Q: How does a binder grip a surface that mixes greasy side chains and prolines with charged groups and exposed backbone? Burying the former is favorable, but polar groups need new partners when they lose their water. The target here is a Cupin 2 conserved barrel domain-containing protein from Chlorophyta, and the binder is a nanobody.

Target: MGLAQAKVVTMDDKTTMEITLKPGFDWVKEVSPKLPGCPEWCPANHFGYLQSGTMKINYKDGSTETVNAGSSYNIPPGHLPEVIGDVPCVMVEFSQSTAAVVKEMKD

Starting nanobody: EVQLVESGGGLVQPGRSLTLSCAASGFPLDFVWMGWYRQAPGKQRELVAAIFGGYAAYADSVKGRFTISRDNAKNSIYLQMNSLRPEDTALYYCAASFEFDPQYYWGQGTQVTVSS

Predicted complex (target, then binder):
Amino acid sequence: MGLAQAKVVTMDDKTTMEITLKPGFDWVKEVSPKLPGCPEWCPANHFGYLQSGTMKINYKDGSTETVNAGSSYNIPPGHLPEVIGDVPCVMVEFSQSTAAVVKEMKD
Amino acid sequence: EVQLVESGGGLVQPGRSLTLSCAASGFPLDFVWMGWYRQAPGKQRELVAAIFGGYAAYADSVKGRFTISRDNAKNSIYLQMNSLRPEDTALYYCAASFEFDPQYYWGQGTQVTVSS
């Protein structure tokens, strides 16, 4: 995506995703078209930590939430992120599930 | 590395049920959408069902008969296929894509044949 990038890292059975959202990032324009059904709202739960920037979360019911750098977040399905200001949002998300091990036990 | 392994295909009579499984490795399911596609001979590959977060989508032709589900502990998705019809005969593929990555990952496919 032009205004978003991500890096998935798996360490044994733990997985993180580093995400950068640049100012002007629009989930409906950049992500939704690649998903089945082209959803108007992100259907995923996002659990992570905002390292830098300020992120506004818009919900289906019209409510909003602001996440500041240095805060953890747990964002339920049915949301859209918005980068506030000119500072990119950099975050790390933590998988709530265990990835299957790709390597067998070492001898 | 990303791997998808389908299982559960076979020959079944019309009206019977079958469960397909797809085991994923190299990524946890909560970062990806996953789904089932099928391809009948002479036809294009078509979406059957998909799951992403708490969202599931189904092709009109399977609504009410098929259910997609996810087991994050087993890093697997399933397709419960009830009331099978001959037109459901196809090679069924598991697919995955990360939310911010347009690349699709595909399994090898598992054959479902519905015939008297």

A: All structures and binding effects discussed here are computed, not measured. Numbering is sequential along each chain rather than by an antibody scheme, and residues are the binder's unless assigned to the target. Initially, CDR1 lies against target T15 to M17 and E93 to S97, CDR2 meets the loops bearing target L35, P36 and P43, and CDR3 reaches target I19, W27 and H46. Each step is compared with the parent, the best design so far.

Q: What do F27T in CDR1 and F52I and Y55F in CDR2 do?

A: Predicted affinity falls sharply. In the parent, F52 rests on target L35, P43 and A44, Y55 meets target P43, and F27 grazes target A99. The mutant cannot be placed reliably, so there are no new contacts to explain the loss.

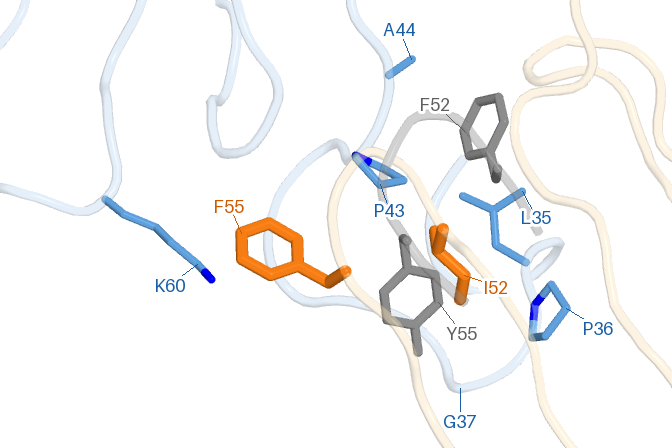
F52I and Y55F, with old side chains gray, new ones orange, and target residues including L35, P43 and A44 blue. Throughout, dashed lines are the polar contacts of just the one model drawn; only those that persist from model to model count as bonds in the text.

Q: And G26H with F31I, both in CDR1?

A: Predicted affinity holds level, and the parent stays. F31 spans target T15 to M17 and E93 to S95, whereas isoleucine reaches only target T15 and S95. H26 adds a backbone hydrogen bond to target T10, which may compensate.

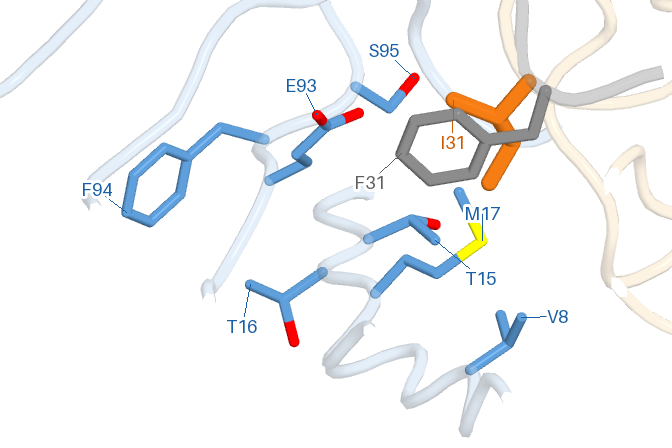
F31I beside target T15, M17, E93 and S95.

Q: What about Y55I with P102D in CDR3?

A: There is little change in predicted affinity, so neither is kept. Isoleucine preserves tyrosine's packing on target P43, and D102, like the proline, only skims the target.

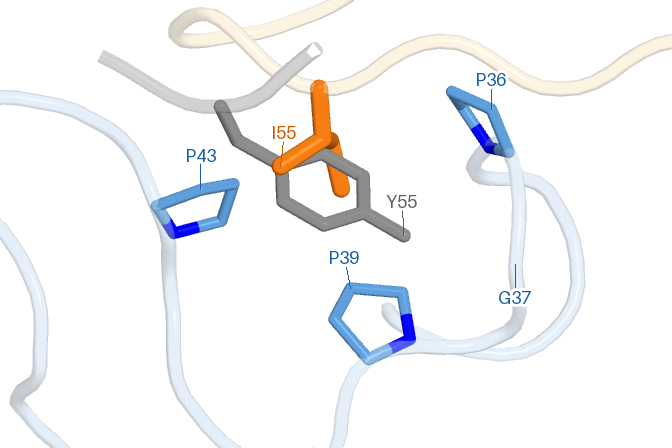
Y55I near target P36, P39 and P43.

Q: How do V32F and W33I in CDR1 fare with S97T in CDR3?

A: Predicted affinity rises, and all three enter the parent. W33 lies on target L35 and P36, while I33 lies on target K34 and L35. T97 packs against and hydrogen-bonds to that lysine, where serine has no lasting contact. Neither residue at 32 steadily touches the target. Engaging the lysine plausibly helps, though the mutations are not separated here.

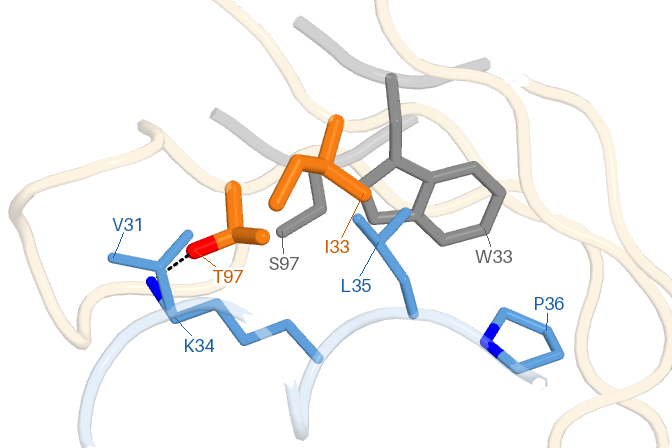
W33I and S97T with target K34, L35 and P36.

Q: What follows from A57G alone, in CDR2?

A: It raises predicted affinity and is carried forward. Alanine packs on target P36, which glycine hardly reaches, so contacts alone do not explain the gain. Removing the methyl may let the loop settle better.

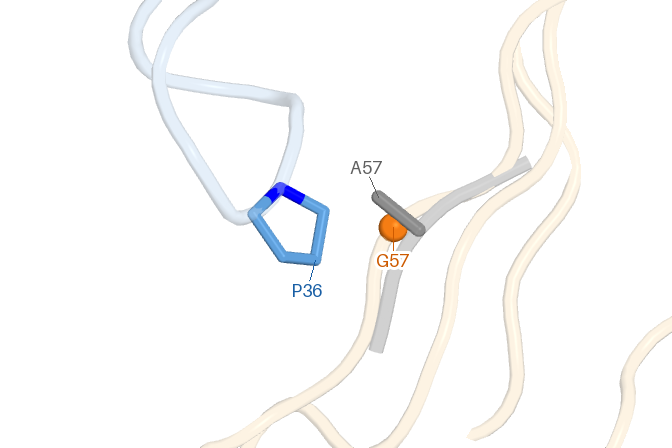
A57G next to target P36.

Q: What if D30I in CDR1 accompanies Y55F?

A: Predicted affinity falls. D30 hydrogen-bonds to target S95 and the backbone of target Q96, and isoleucine loses both bonds. F55 keeps the ring's packing but lacks Y55's bond to the backbone of target P36. Either polar loss could be responsible.

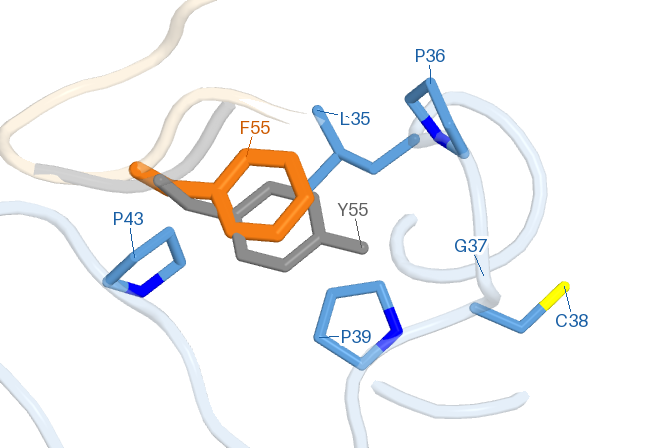
Y55F among target L35, P36, P39 and P43.

Q: And Y55V by itself?

A: Predicted affinity falls steeply. Valine retains target P43 but gives up target L35, P39 and the bond to P36, while G54 loses its backbone bond to target P43. Tyrosine does more in this parent than when Y55I is tolerated alongside P102D, which may explain the difference.

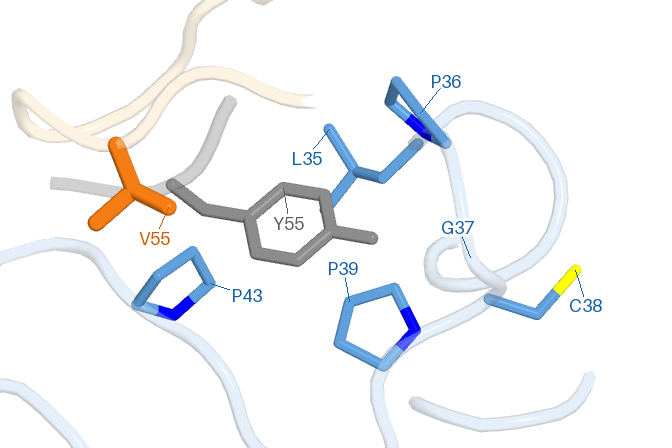
Y55V facing target L35, P36, P39 and P43.

Q: How does D30I combine with E99R in CDR3?

A: The pair brings a large fall in predicted affinity. E99 hydrogen-bonds to target W27 and H46. Arginine keeps the latter and forms a salt bridge with target E93, but the binder shifts, CDR2 loses contacts, and D30's bonds vanish. The new charge pair seems unable to repay those losses.

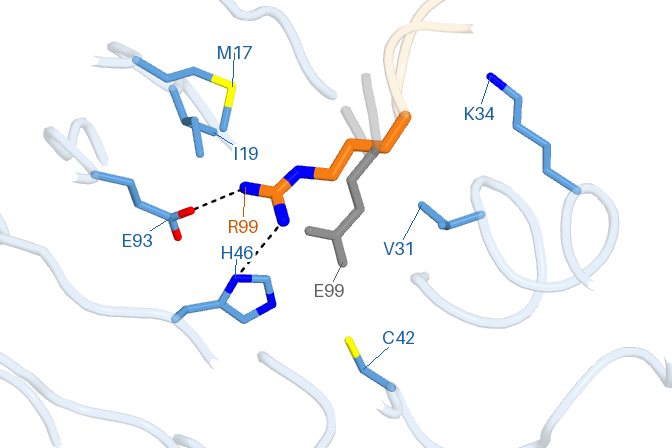
E99R with target K34, H46 and E93.

Q: What about G26D with Y55V?

A: Predicted affinity falls heavily. Position 26 just brushes target T10 either way, while valine again sheds tyrosine's wider packing and hydrogen bond. Given its effect alone, Y55V is the likely cause.

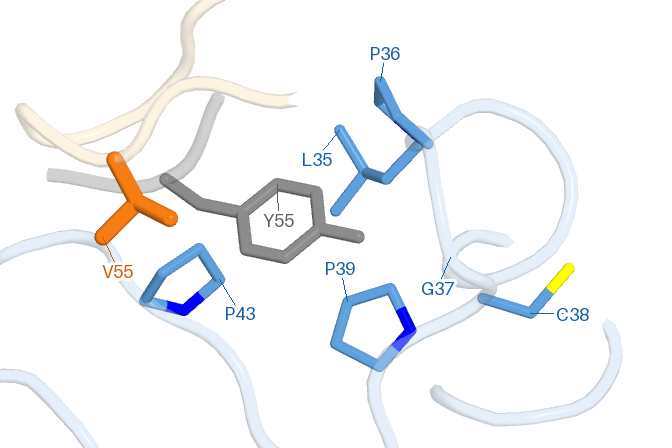
Y55V alongside target L35 to P39 and P43.

Q: What does P102L do?

A: It leaves predicted affinity about the same and is not retained. Leucine loses proline's contact with target M1, suggesting that this packing matters little. Target K34 trades its bond with T97 for a backbone hydrogen bond with E99.

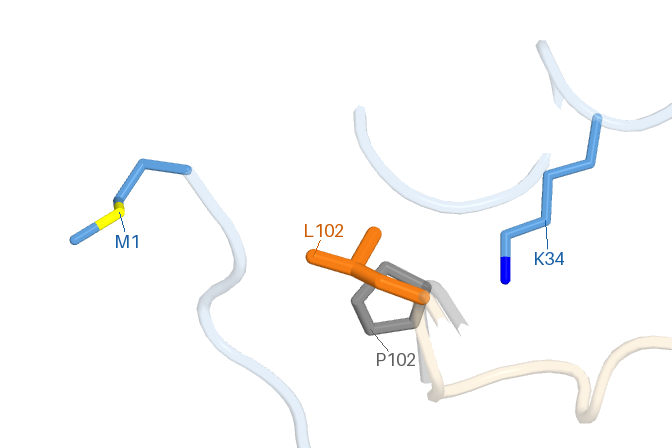
P102L near target M1 and K34.

Q: And I33Y together with Y58L in CDR2?

A: Predicted affinity falls far below the parent's. Y33 keeps target L35 but loses target K34, as does the hydrogen bond from T97. Position 58 scarcely meets target P36 in either form, so crowding at 33 is the likelier explanation.

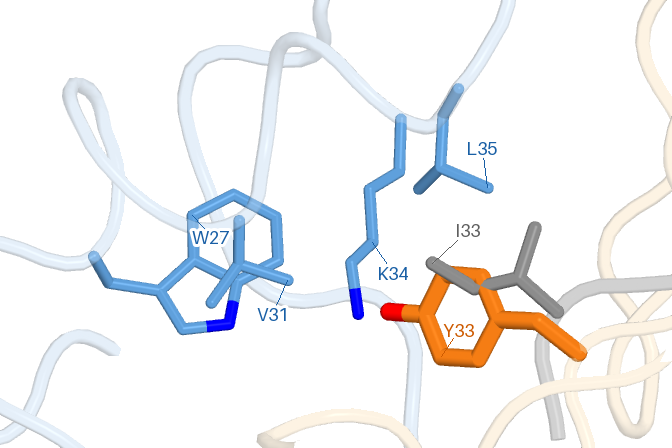
I33Y beside target V31, K34 and L35.

Q: What comes of G57K with T97I?

A: A steep fall in predicted affinity. Unlike glycine, K57 reaches target G37 and M105 and forms a salt bridge with target D107, but the binder is repositioned. I97 lacks threonine's hydroxyl, and both it and I33 lose their hold on target K34. Either mutation could be disruptive.

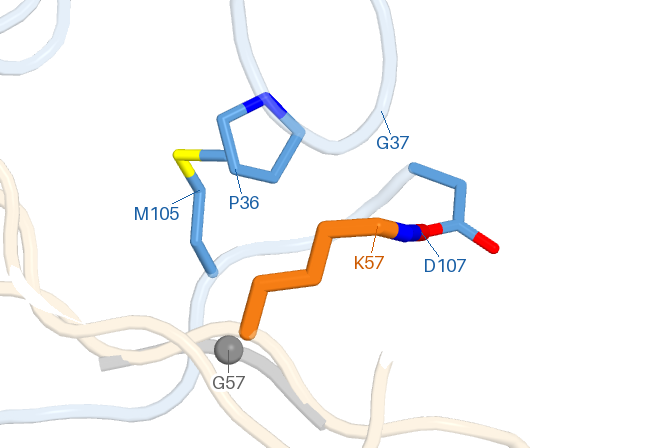
G57K with target G37, M105 and D107, the old binder overlaid on the new pose.

Q: How about F31M with P102D?

A: Predicted affinity rises, making this the new parent. Flexible M31 keeps target M17 and E93 to S95 while releasing target T15 and T16. D102 packs on target M1, as proline does, and adds a hydrogen bond to its backbone. F98 also gains target A6, M17 and I19. Neither mutation can take sole credit.

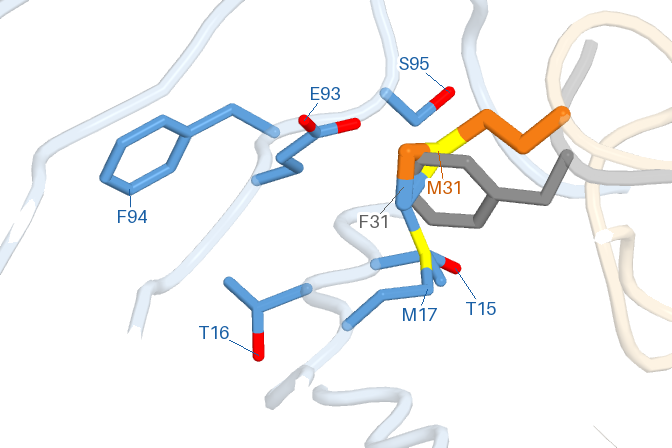
F31M against target M17, E93, F94 and S95.

Q: What happens in a step pairing G26W with F100G in CDR3?

A: Predicted affinity falls. F100 nestles among target A4, I19, L21, F25, V31 and H46, a largely hydrophobic patch that glycine cannot fill. W26 also loses glycine's backbone bond to target T10, so the missing ring may be only part of the cost.

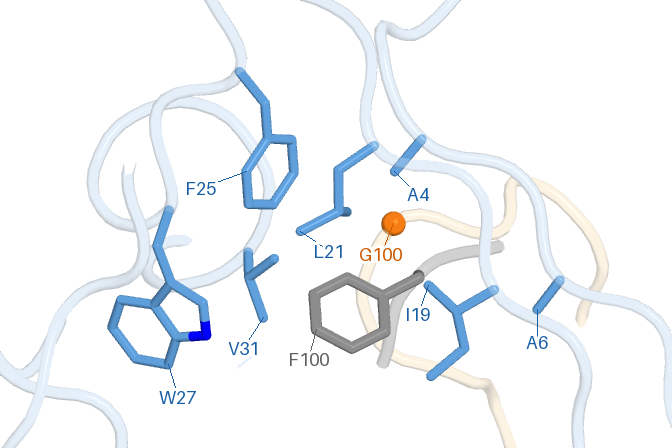
F100G amid target A4, I19, L21, F25 and V31.

Q: And D30E with F98G in CDR3?

A: Predicted affinity hardly moves, so the parent stands. E30 keeps bonds to the backbone of target Q96 and S97, though not the bond to target S95. G98 loses the packing on target A6, M17 and I19 but preserves a backbone bond to target K34. This ring may be dispensable.

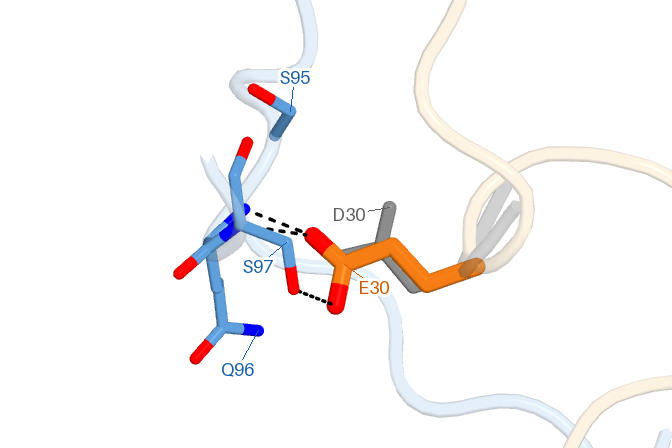
D30E beside target S95, Q96 and S97.

Q: What does I33W, restoring the starting residue, do?

A: Predicted affinity falls sharply. Tryptophan still touches target K34 and L35, but T97's packing and F98's bond to that lysine disappear, along with E99's contact with target V31. The bulky ring appears to disturb CDR3.

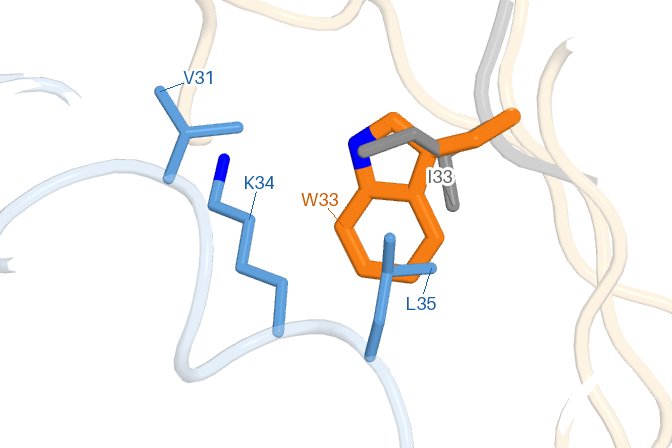
I33W with target V31, K34 and L35.

Q: How does G54T in CDR2 work with F98S?

A: Predicted affinity rises, and both join the parent. T54 keeps glycine's backbone bond to target P43, adds a side-chain bond to that backbone, and touches target P77. S98 retains target M17 and the bond to target K34 while releasing target A6 and I19. F32 and F100 now reach target M17, and F100 pairs its backbone with target Q5. Both the added bond and the freed space may contribute.

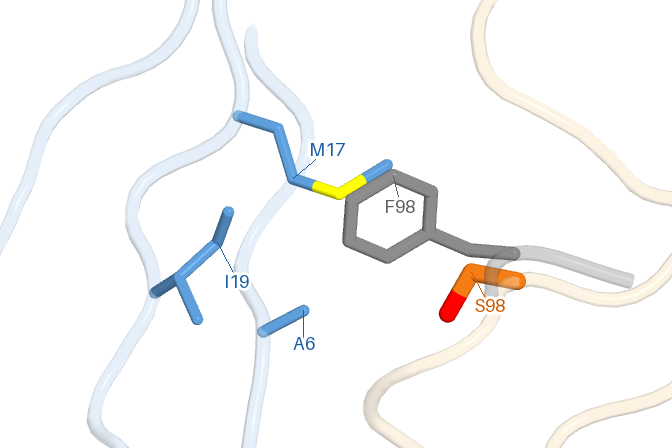
F98S near target A6, M17 and I19.

Q: And G26T alone?

A: Predicted affinity is essentially unchanged, and glycine stays. Both residues only graze target T10, consistent with a peripheral position.

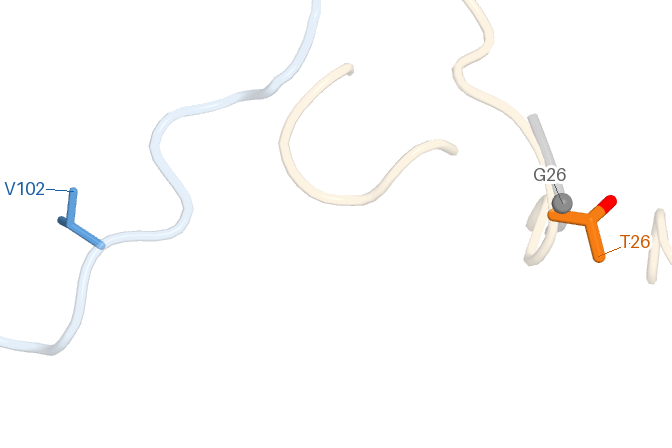
G26T with target V102.

Q: What about A50Y and Y55F in CDR2, plus D101V in CDR3?

A: Together they cause a large fall in predicted affinity. Y50 extends alanine's contact with target P36 to target L35 and a backbone bond, just as F55 loses those two interactions. V101 swaps a backbone bond to target K34 for packing on target A6, and I33 and T97 also release the lysine. That loss may matter most, but no mutation is isolated.

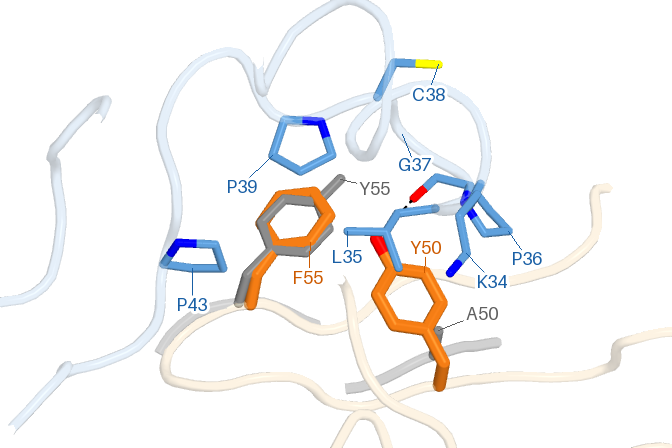
A50Y and Y55F among target K34, L35, P36 and P43.

Q: Which design comes out best overall?

A: The one carrying F31M, V32F, W33I, G54T, A57G, S97T, F98S and P102D. Its predicted affinity is far above the start's, and its interface is modelled with confidence.

Final nanobody: EVQLVESGGGLVQPGRSLTLSCAASGFPLDMFIMGWYRQAPGKQRELVAAIFGTYAGYADSVKGRFTISRDNAKNSIYLQMNSLRPEDTALYYCAATSEFDDQYYWGQGTQVTVSS

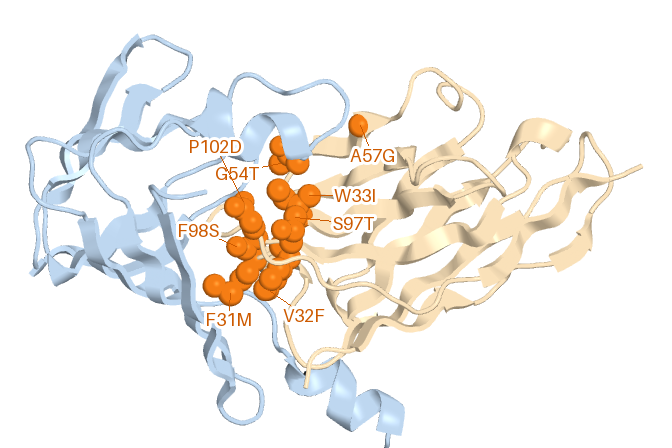
The final complex, with the target pale blue, the binder pale orange and the mutated side chains as orange spheres.

Q: So what does this target want from a binder?

A: The predictions favor surrounding target K34 with a compact hydrophobic I33, a hydrogen-bonding T97 and the CDR3 backbone. Against the target's proline-rich loops, they favor tyrosine at 55 for both ring and hydroxyl, and glycine at 57, with F52 and T54 alongside. An aromatic F100 covers the hydrophobic patch around target I19, M31 lies across target M17 and F94, and carboxylates at 30 and 99 satisfy polar partners. Positions 26, 98 and 102 appear more forgiving.

The predictions argue against large aromatics at 33, valine at 55, and new salt bridges that come with a displaced binder. Removing the ring at 100 or the acid at 30 also looks costly, though that evidence comes only from combined mutations.